Side-chain replacements in a minibinder against a viral histone-like protein

The target is a viral histone-like protein from Rhodospirillales, and the sequence used may be one domain of it.

Target sequence: MSKKFLADTIQNSIEITGVGANALAGDIIEAIKAEIVKTGRFTIPDFGAFIVRETPKRTAMNPRTGEKVQVKANATVRFKPSPALREAAFTAMKKNKRKAAKA

Starting design, an 89-residue minibinder: SNFLNAGGSAAVFLIIGAAFALIRALNKGPEAALKAVDSLLEKYGKKEEYLEAIDKGMKFAVRASDLSEKERKKLLKEMKKRLKKKKNQ

Modelled complex:
């Protein structure tokens, strides 16, 4: 899914030029990114949440040499789907399997 | 729907909602857009973080418009004047 999908959706919903829809789509994406960075979380009800998680510093083994290496602490952004989204996705997957079996 | 009740994301949803409302109002003319700003400030203007969100929504809507640069500058100035008045209350 791309910025274009969001811009097209905006343009289908309100009277706006293509250039205007593209600008607004970009602004929305940047606002969401900024909220995640600022607070560590962005939640959409019945959809899910984007959550910043820390990966702590650790020691790992280089698989080529067997030598220990230090892996720096890092941060990731994880998406945690809501129960409603998980259920809808599972239902859709089951329906697609039935269609494929009958084809 | 009532996405402003989404906890820590409320300000972001207000930015988006304000931008959409103001774009729709701008299609009817600059007077309609100023009335929409007044409505947003009446409904959401009690909290500083919501005032900041409305300000960003105004900037998004004006940036996304097909108005001339002169018209954008004039309109945004009028919108900011209303926001500043509400902030000082």

The site combines a helical surface (Ile10, Gly20, Ala23, Leu24, Asp27, Ile28, Ala31 and Glu35), a loop from Ile14 to Thr17, and a strand from Arg41 to Ile44 followed by Pro45. The binder meets it with its first and third helices. No experiment stands behind the structures or binding outcomes here; all are computed predictions.

The first variant is E52K, a charge reversal in the binder's third helix, where Glu52 has no lasting contact with the target. Carrying it, the binder is predicted to interact far more weakly than the starting design. No reliable bound structure emerges, and contacts do not explain the loss.

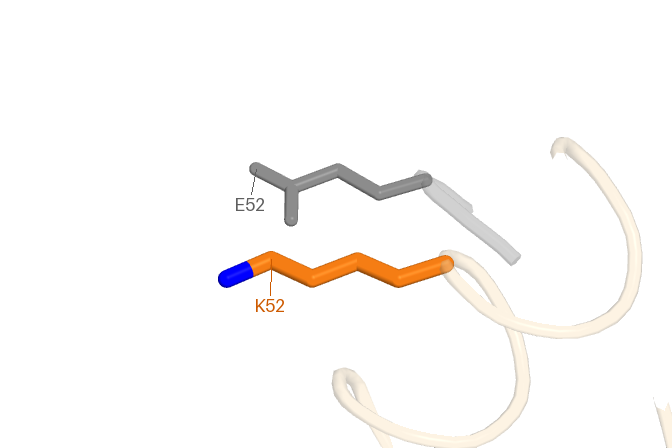
E52K, with no target residue near enough to draw; close-ups show the old side chain in gray, the new in orange and target residues in blue. The close-ups each come from a single predicted structure, whose polar contacts are dashed; the text counts only contacts that most of the models share.

N5H/I15Q changes the binder's loop residue Asn5 and first-helix Ile15, neither of which holds a target contact. The predicted effect is detrimental. The binder's placement becomes uncertain, and the two replacements cannot be judged separately here.

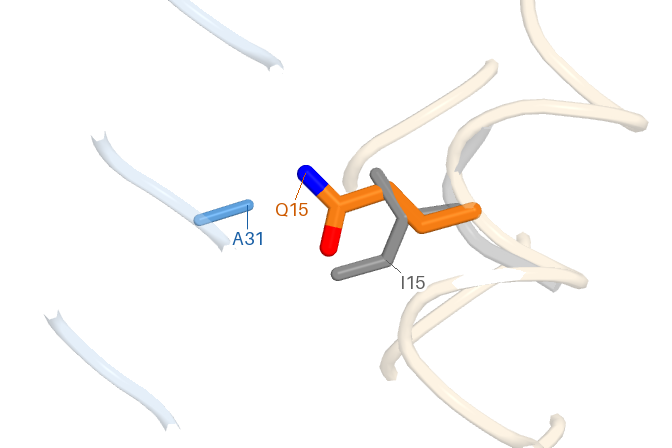
I15Q beside the target's Ala31.

K80L replaces a lysine in the binder's fourth helix that does not engage the target. In this binder, it reduces predicted binding. The model settles on no clear complex, and the interface offers no explanation.

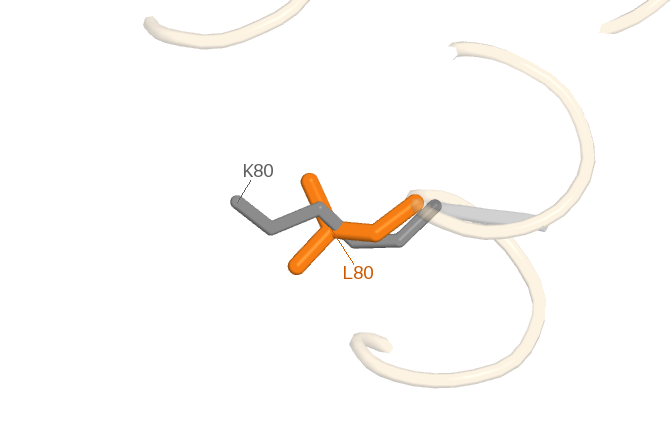
K80L, with no target residue close enough to show.

I15Q/D55E pairs the glutamine at binder position 15 with a longer acidic side chain in the third helix. Neither Ile15 nor Asp55 keeps contact with the target. Predicted binding is greatly diminished, with no dependable binding mode to show which replacement matters.

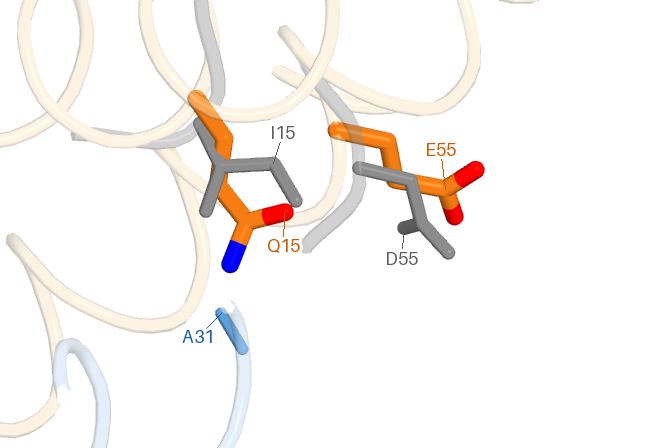
I15Q/D55E, with the target's Ala31.

V12A/F60K alters both contacting helices. The binder's Val12 rests against the target's Glu35 and Phe42, while its Phe60 covers the target's Leu24, Asp27 and Ala31. This variant is likely, by prediction, to bind far more loosely than the best design so far. Its position on the target is unresolved. Alanine may leave a gap and lysine may bring charge onto a partly nonpolar surface, but neither is tested alone.

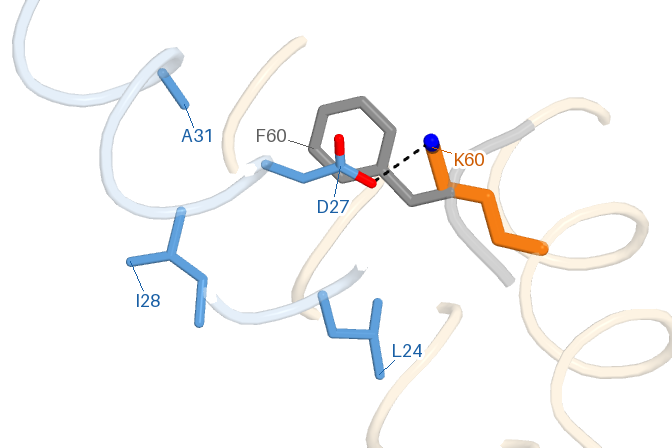
F60K among the target's Leu24, Asp27, Ile28 and Ala31.

A6G/F60L removes the methyl group of the binder's Ala6, a loop residue with no persistent target contact, and puts leucine in place of the Phe60 ring over the target helix. The modelled interaction is weaker, and no trustworthy complex results. A looser loop or a poorer fit of the branched leucine could be responsible.

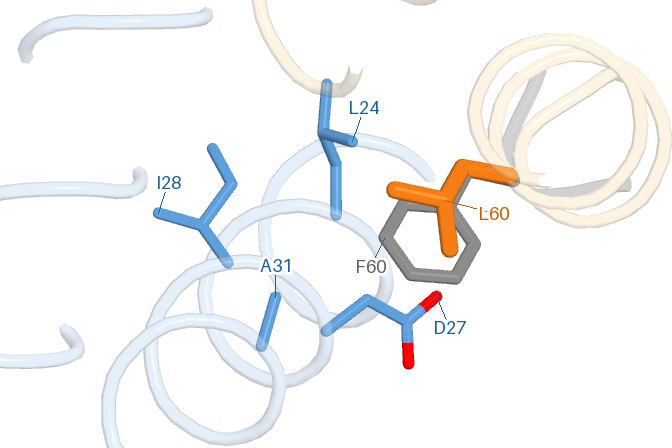
F60L facing the target's Leu24, Asp27, Ile28 and Ala31.

I16L swaps an isomer into the binder's first helix, where Ile16 lies against the target's Ile28. The prediction is strongly detrimental, leaving the bound arrangement undefined. Since size and hydrophobicity hardly change, the position of the branch probably matters: isoleucine branches next to the backbone, leucine one carbon farther out.

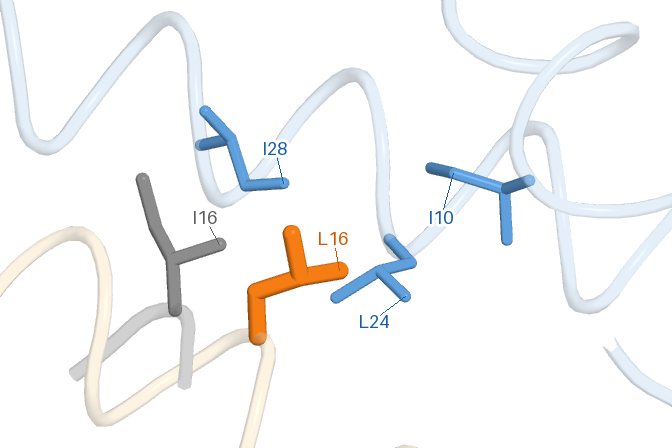
I16L with the target's Ile10, Leu24 and Ile28.

F13H/F20M replaces both phenylalanines of the binder's first helix. Phe13 meets the target's Phe42 and Ile44, and Phe20 sits among the target's Ile10, Ile14 and Leu24. Together the replacements sharply reduce expected binding, and the model cannot place the binder securely. Histidine is more polar and methionine lacks a broad flat face, so either might suit these hydrophobic patches less well.

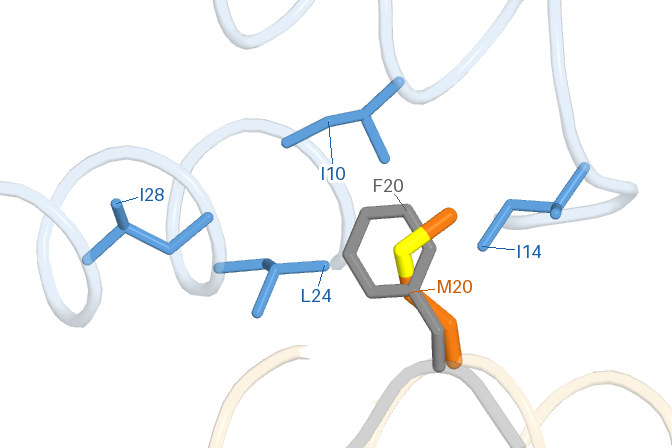
F20M among the target's Ile10, Ile14, Leu24 and Ile28.

V12M/F13V lengthens one and shortens the other of two binder residues that share the target's Phe42, with Val12 also reaching Glu35 and Phe13 reaching Ile44. Computed binding is much diminished, and no convincing complex forms. Both new side chains are nonpolar, which suggests that hydrophobicity is not enough here without the matching shape.

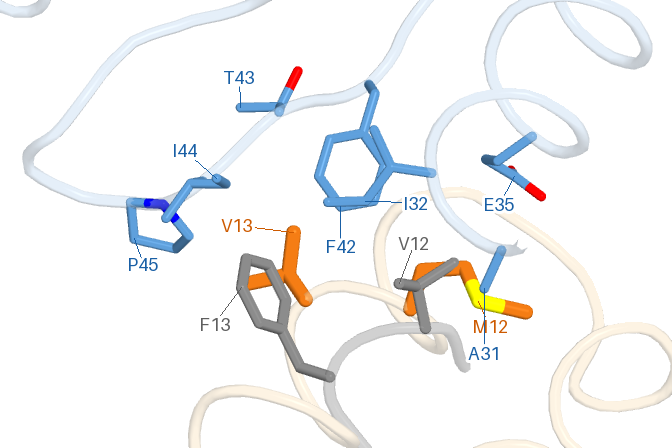
V12M/F13V near the target's Glu35, Phe42 and Ile44 and their neighbours.

F60L/D66Q again substitutes leucine for the binder ring over the target's Leu24, Asp27 and Ala31, and neutralizes the binder's loop residue Asp66, which only grazes the target's Thr17. The model points to much looser binding, without a reliable placement. Both variants containing Leu60 have lost ground, which casts suspicion on it, though each carries a second replacement.

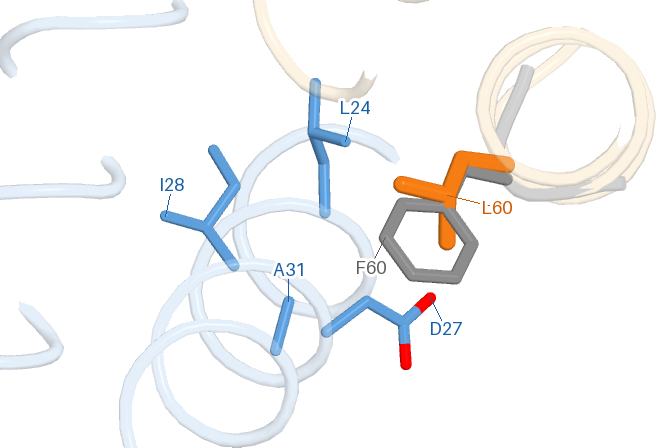
F60L with the target's Leu24, Asp27, Ile28 and Ala31.

V12I adds a single carbon to the binder's Val12, which contacts the target's Glu35 and Phe42. The predicted interaction is far weaker than that of the best design so far, and the bound structure is uncertain. The space between the target's helix and strand may fit valine closely, a reading consistent with the paired variants carrying alanine or methionine here.

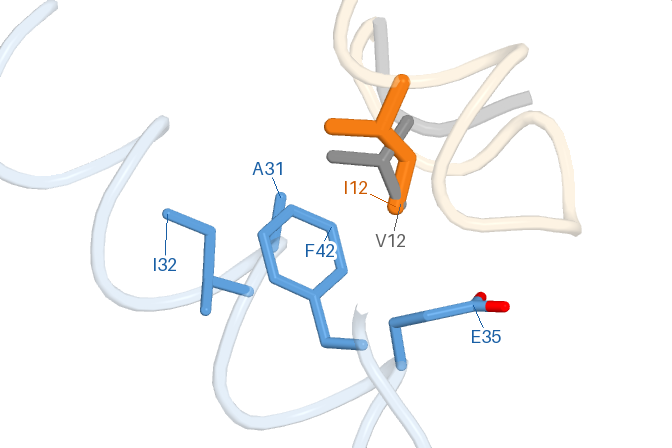
V12I beside the target's Ala31, Ile32, Glu35 and Phe42.

F60M/K80L puts a flexible, unbranched side chain where the binder's Phe60 meets the target's Leu24, Asp27 and Ala31, and revisits the noncontacting Lys80. The predicted effect is highly beneficial, and this becomes the best design so far. Met60 lies against the target's Leu24 and Asp27 but no longer Ala31, while Leu80 stays off the interface. Methionine may adapt to the helix surface better than a rigid ring. K80L was unfavorable alone, which points toward Met60, but F60M is never isolated and the two may depend on each other. Both are carried forward.

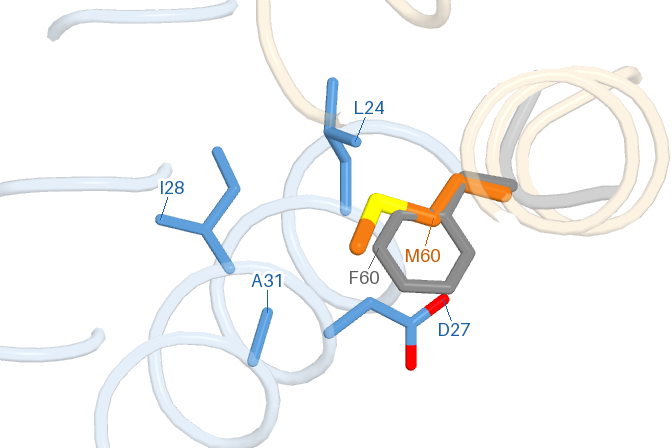
F60M against the target's Leu24, Asp27, Ile28 and Ala31.

E48P introduces proline into the binder's third helix at a glutamate with no regular target contact. It leaves predicted binding essentially unaltered and is not kept. Pro48 also stays clear of the target. Proline is often tolerated near the start of a helix, which may apply here.

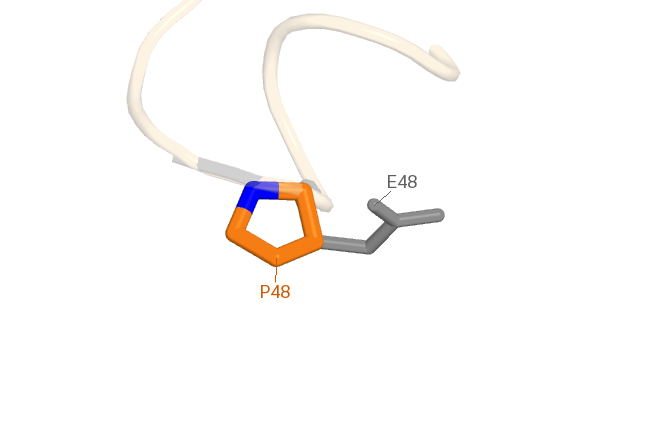
E48P, with no target residue within drawing range.

D66G strips the side chain from the binder's Asp66, which brushes the target's Thr17. Modelled binding is diminished, and Gly66 keeps no target contact. So faint a contact seems a thin explanation; aspartate may also help shape the binder's loop, which would fit the earlier loss with F60L/D66Q.

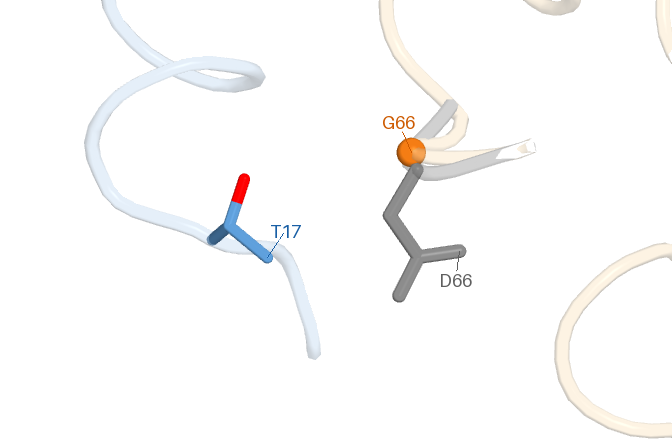
D66G near the target's Thr17.

I15Q now comes alone, on the F60M/K80L background, where the binder's Ile15 still has no sustained target contact. It is predicted to bind more tightly and becomes the best design so far. Gln15 only skims the target's Ala31, but contacts shift elsewhere: the binder's Phe20 and Met60 both gain the target's Ile28, the binder's Ile23 gains the target's Leu24, and Met60 leaves Leu24. A polar residue at the interface edge may let the helices settle differently. The earlier losses with I15Q could reflect its partner replacements or the different background.

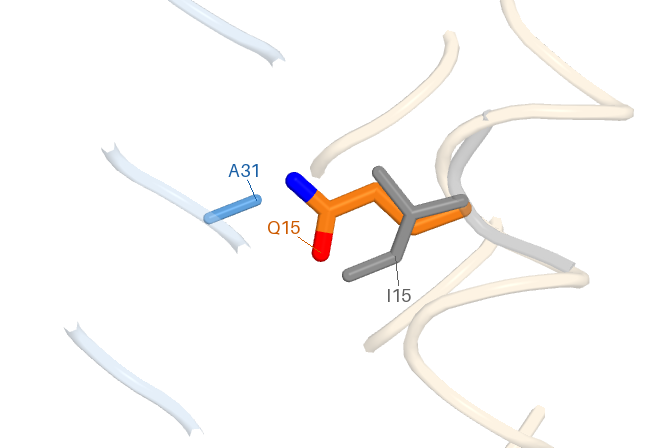
I15Q next to the target's Ala31.

R24V shortens the binder's Arg24, which leans on the target's Ile14, and removes its charge. The computed interaction is weaker than that of the best design so far. Val24 still touches Ile14, so the contacts do not account for the drop. Valine's lower helix propensity or the missing charge may contribute.

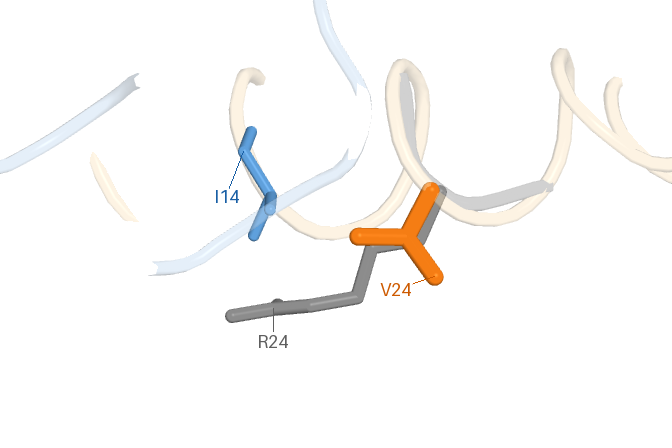
R24V with the target's Ile14.

V12H/I23F places rings at two positions of the binder's first helix. Val12 adjoins the target's Glu35 and Phe42, and Ile23 nestles against the target's Ile14, Ile16 and Leu24. The predicted effect is severely detrimental, with no well-defined complex. Either ring could crowd its site, and given the V12I result, His12 might be sufficient to cause the loss.

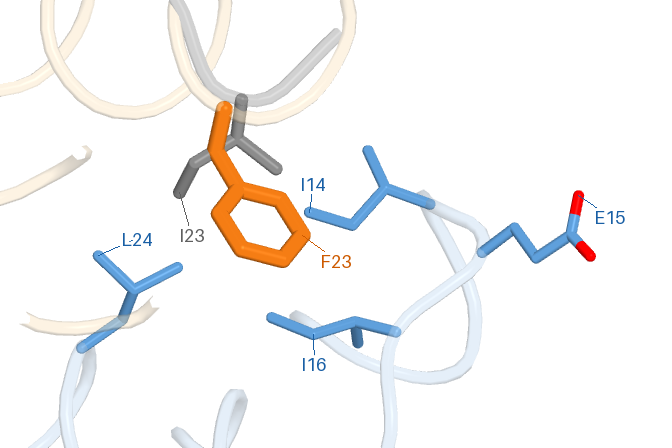
I23F with the target's Ile14, Glu15, Ile16 and Leu24.

The best design overall carries I15Q/F60M/K80L. It is predicted to bind far better than the starting design, and its modelled interface is confident.

Final design: SNFLNAGGSAAVFLQIGAAFALIRALNKGPEAALKAVDSLLEKYGKKEEYLEAIDKGMKMAVRASDLSEKERKKLLKEMLKRLKKKKNQ

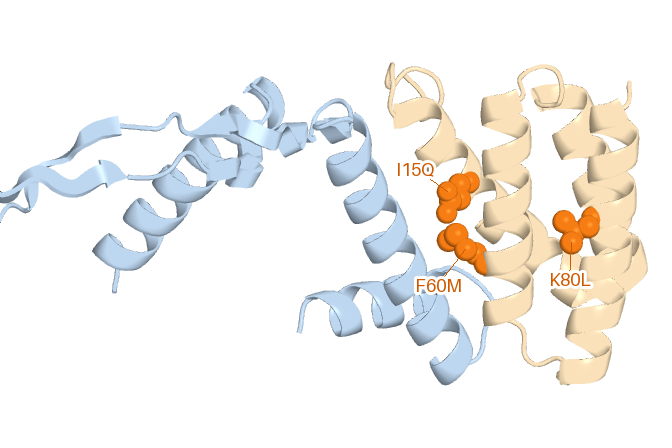
The final complex, with the target in pale blue, the binder in pale orange and the side chains that differ from the start as orange spheres.

The predictions favor a closely fitted hydrophobic face on the binder's first helix. Val12 and Phe13 cover the target's Phe42, binder Ile16 meets target Ile28, and Phe20 and Ile23 fill the patch around the target's Ile14 and Leu24. The evidence is clearest for valine at 12 and isoleucine at 16, where even conservative replacements bring large predicted losses. The aromatics at 13 and 20 and the isoleucine at 23 also look worth keeping, though they were changed only in paired variants.

Polar contacts border this face in the final model. The binder's Ser9 and Asn27 hydrogen-bond to the backbone of the target's Thr43 and Glu15, respectively, and its Arg63 forms a salt bridge with the target's Asp27. The binder's small Ala6 and Ala64 lie against the target's Pro45 and Gly20. Of these, only Ala6 was varied, and never alone.

On the binder, the predictions also favor flexible methionine at 60, over the target's Asp27 and Ile28, in company with Leu80, and on that background polar glutamine at 15. They favor retaining Arg24 and Asp66, and they argue against reshaping the hydrophobic face or assuming that a residue without target contacts, such as Glu52, is free to change.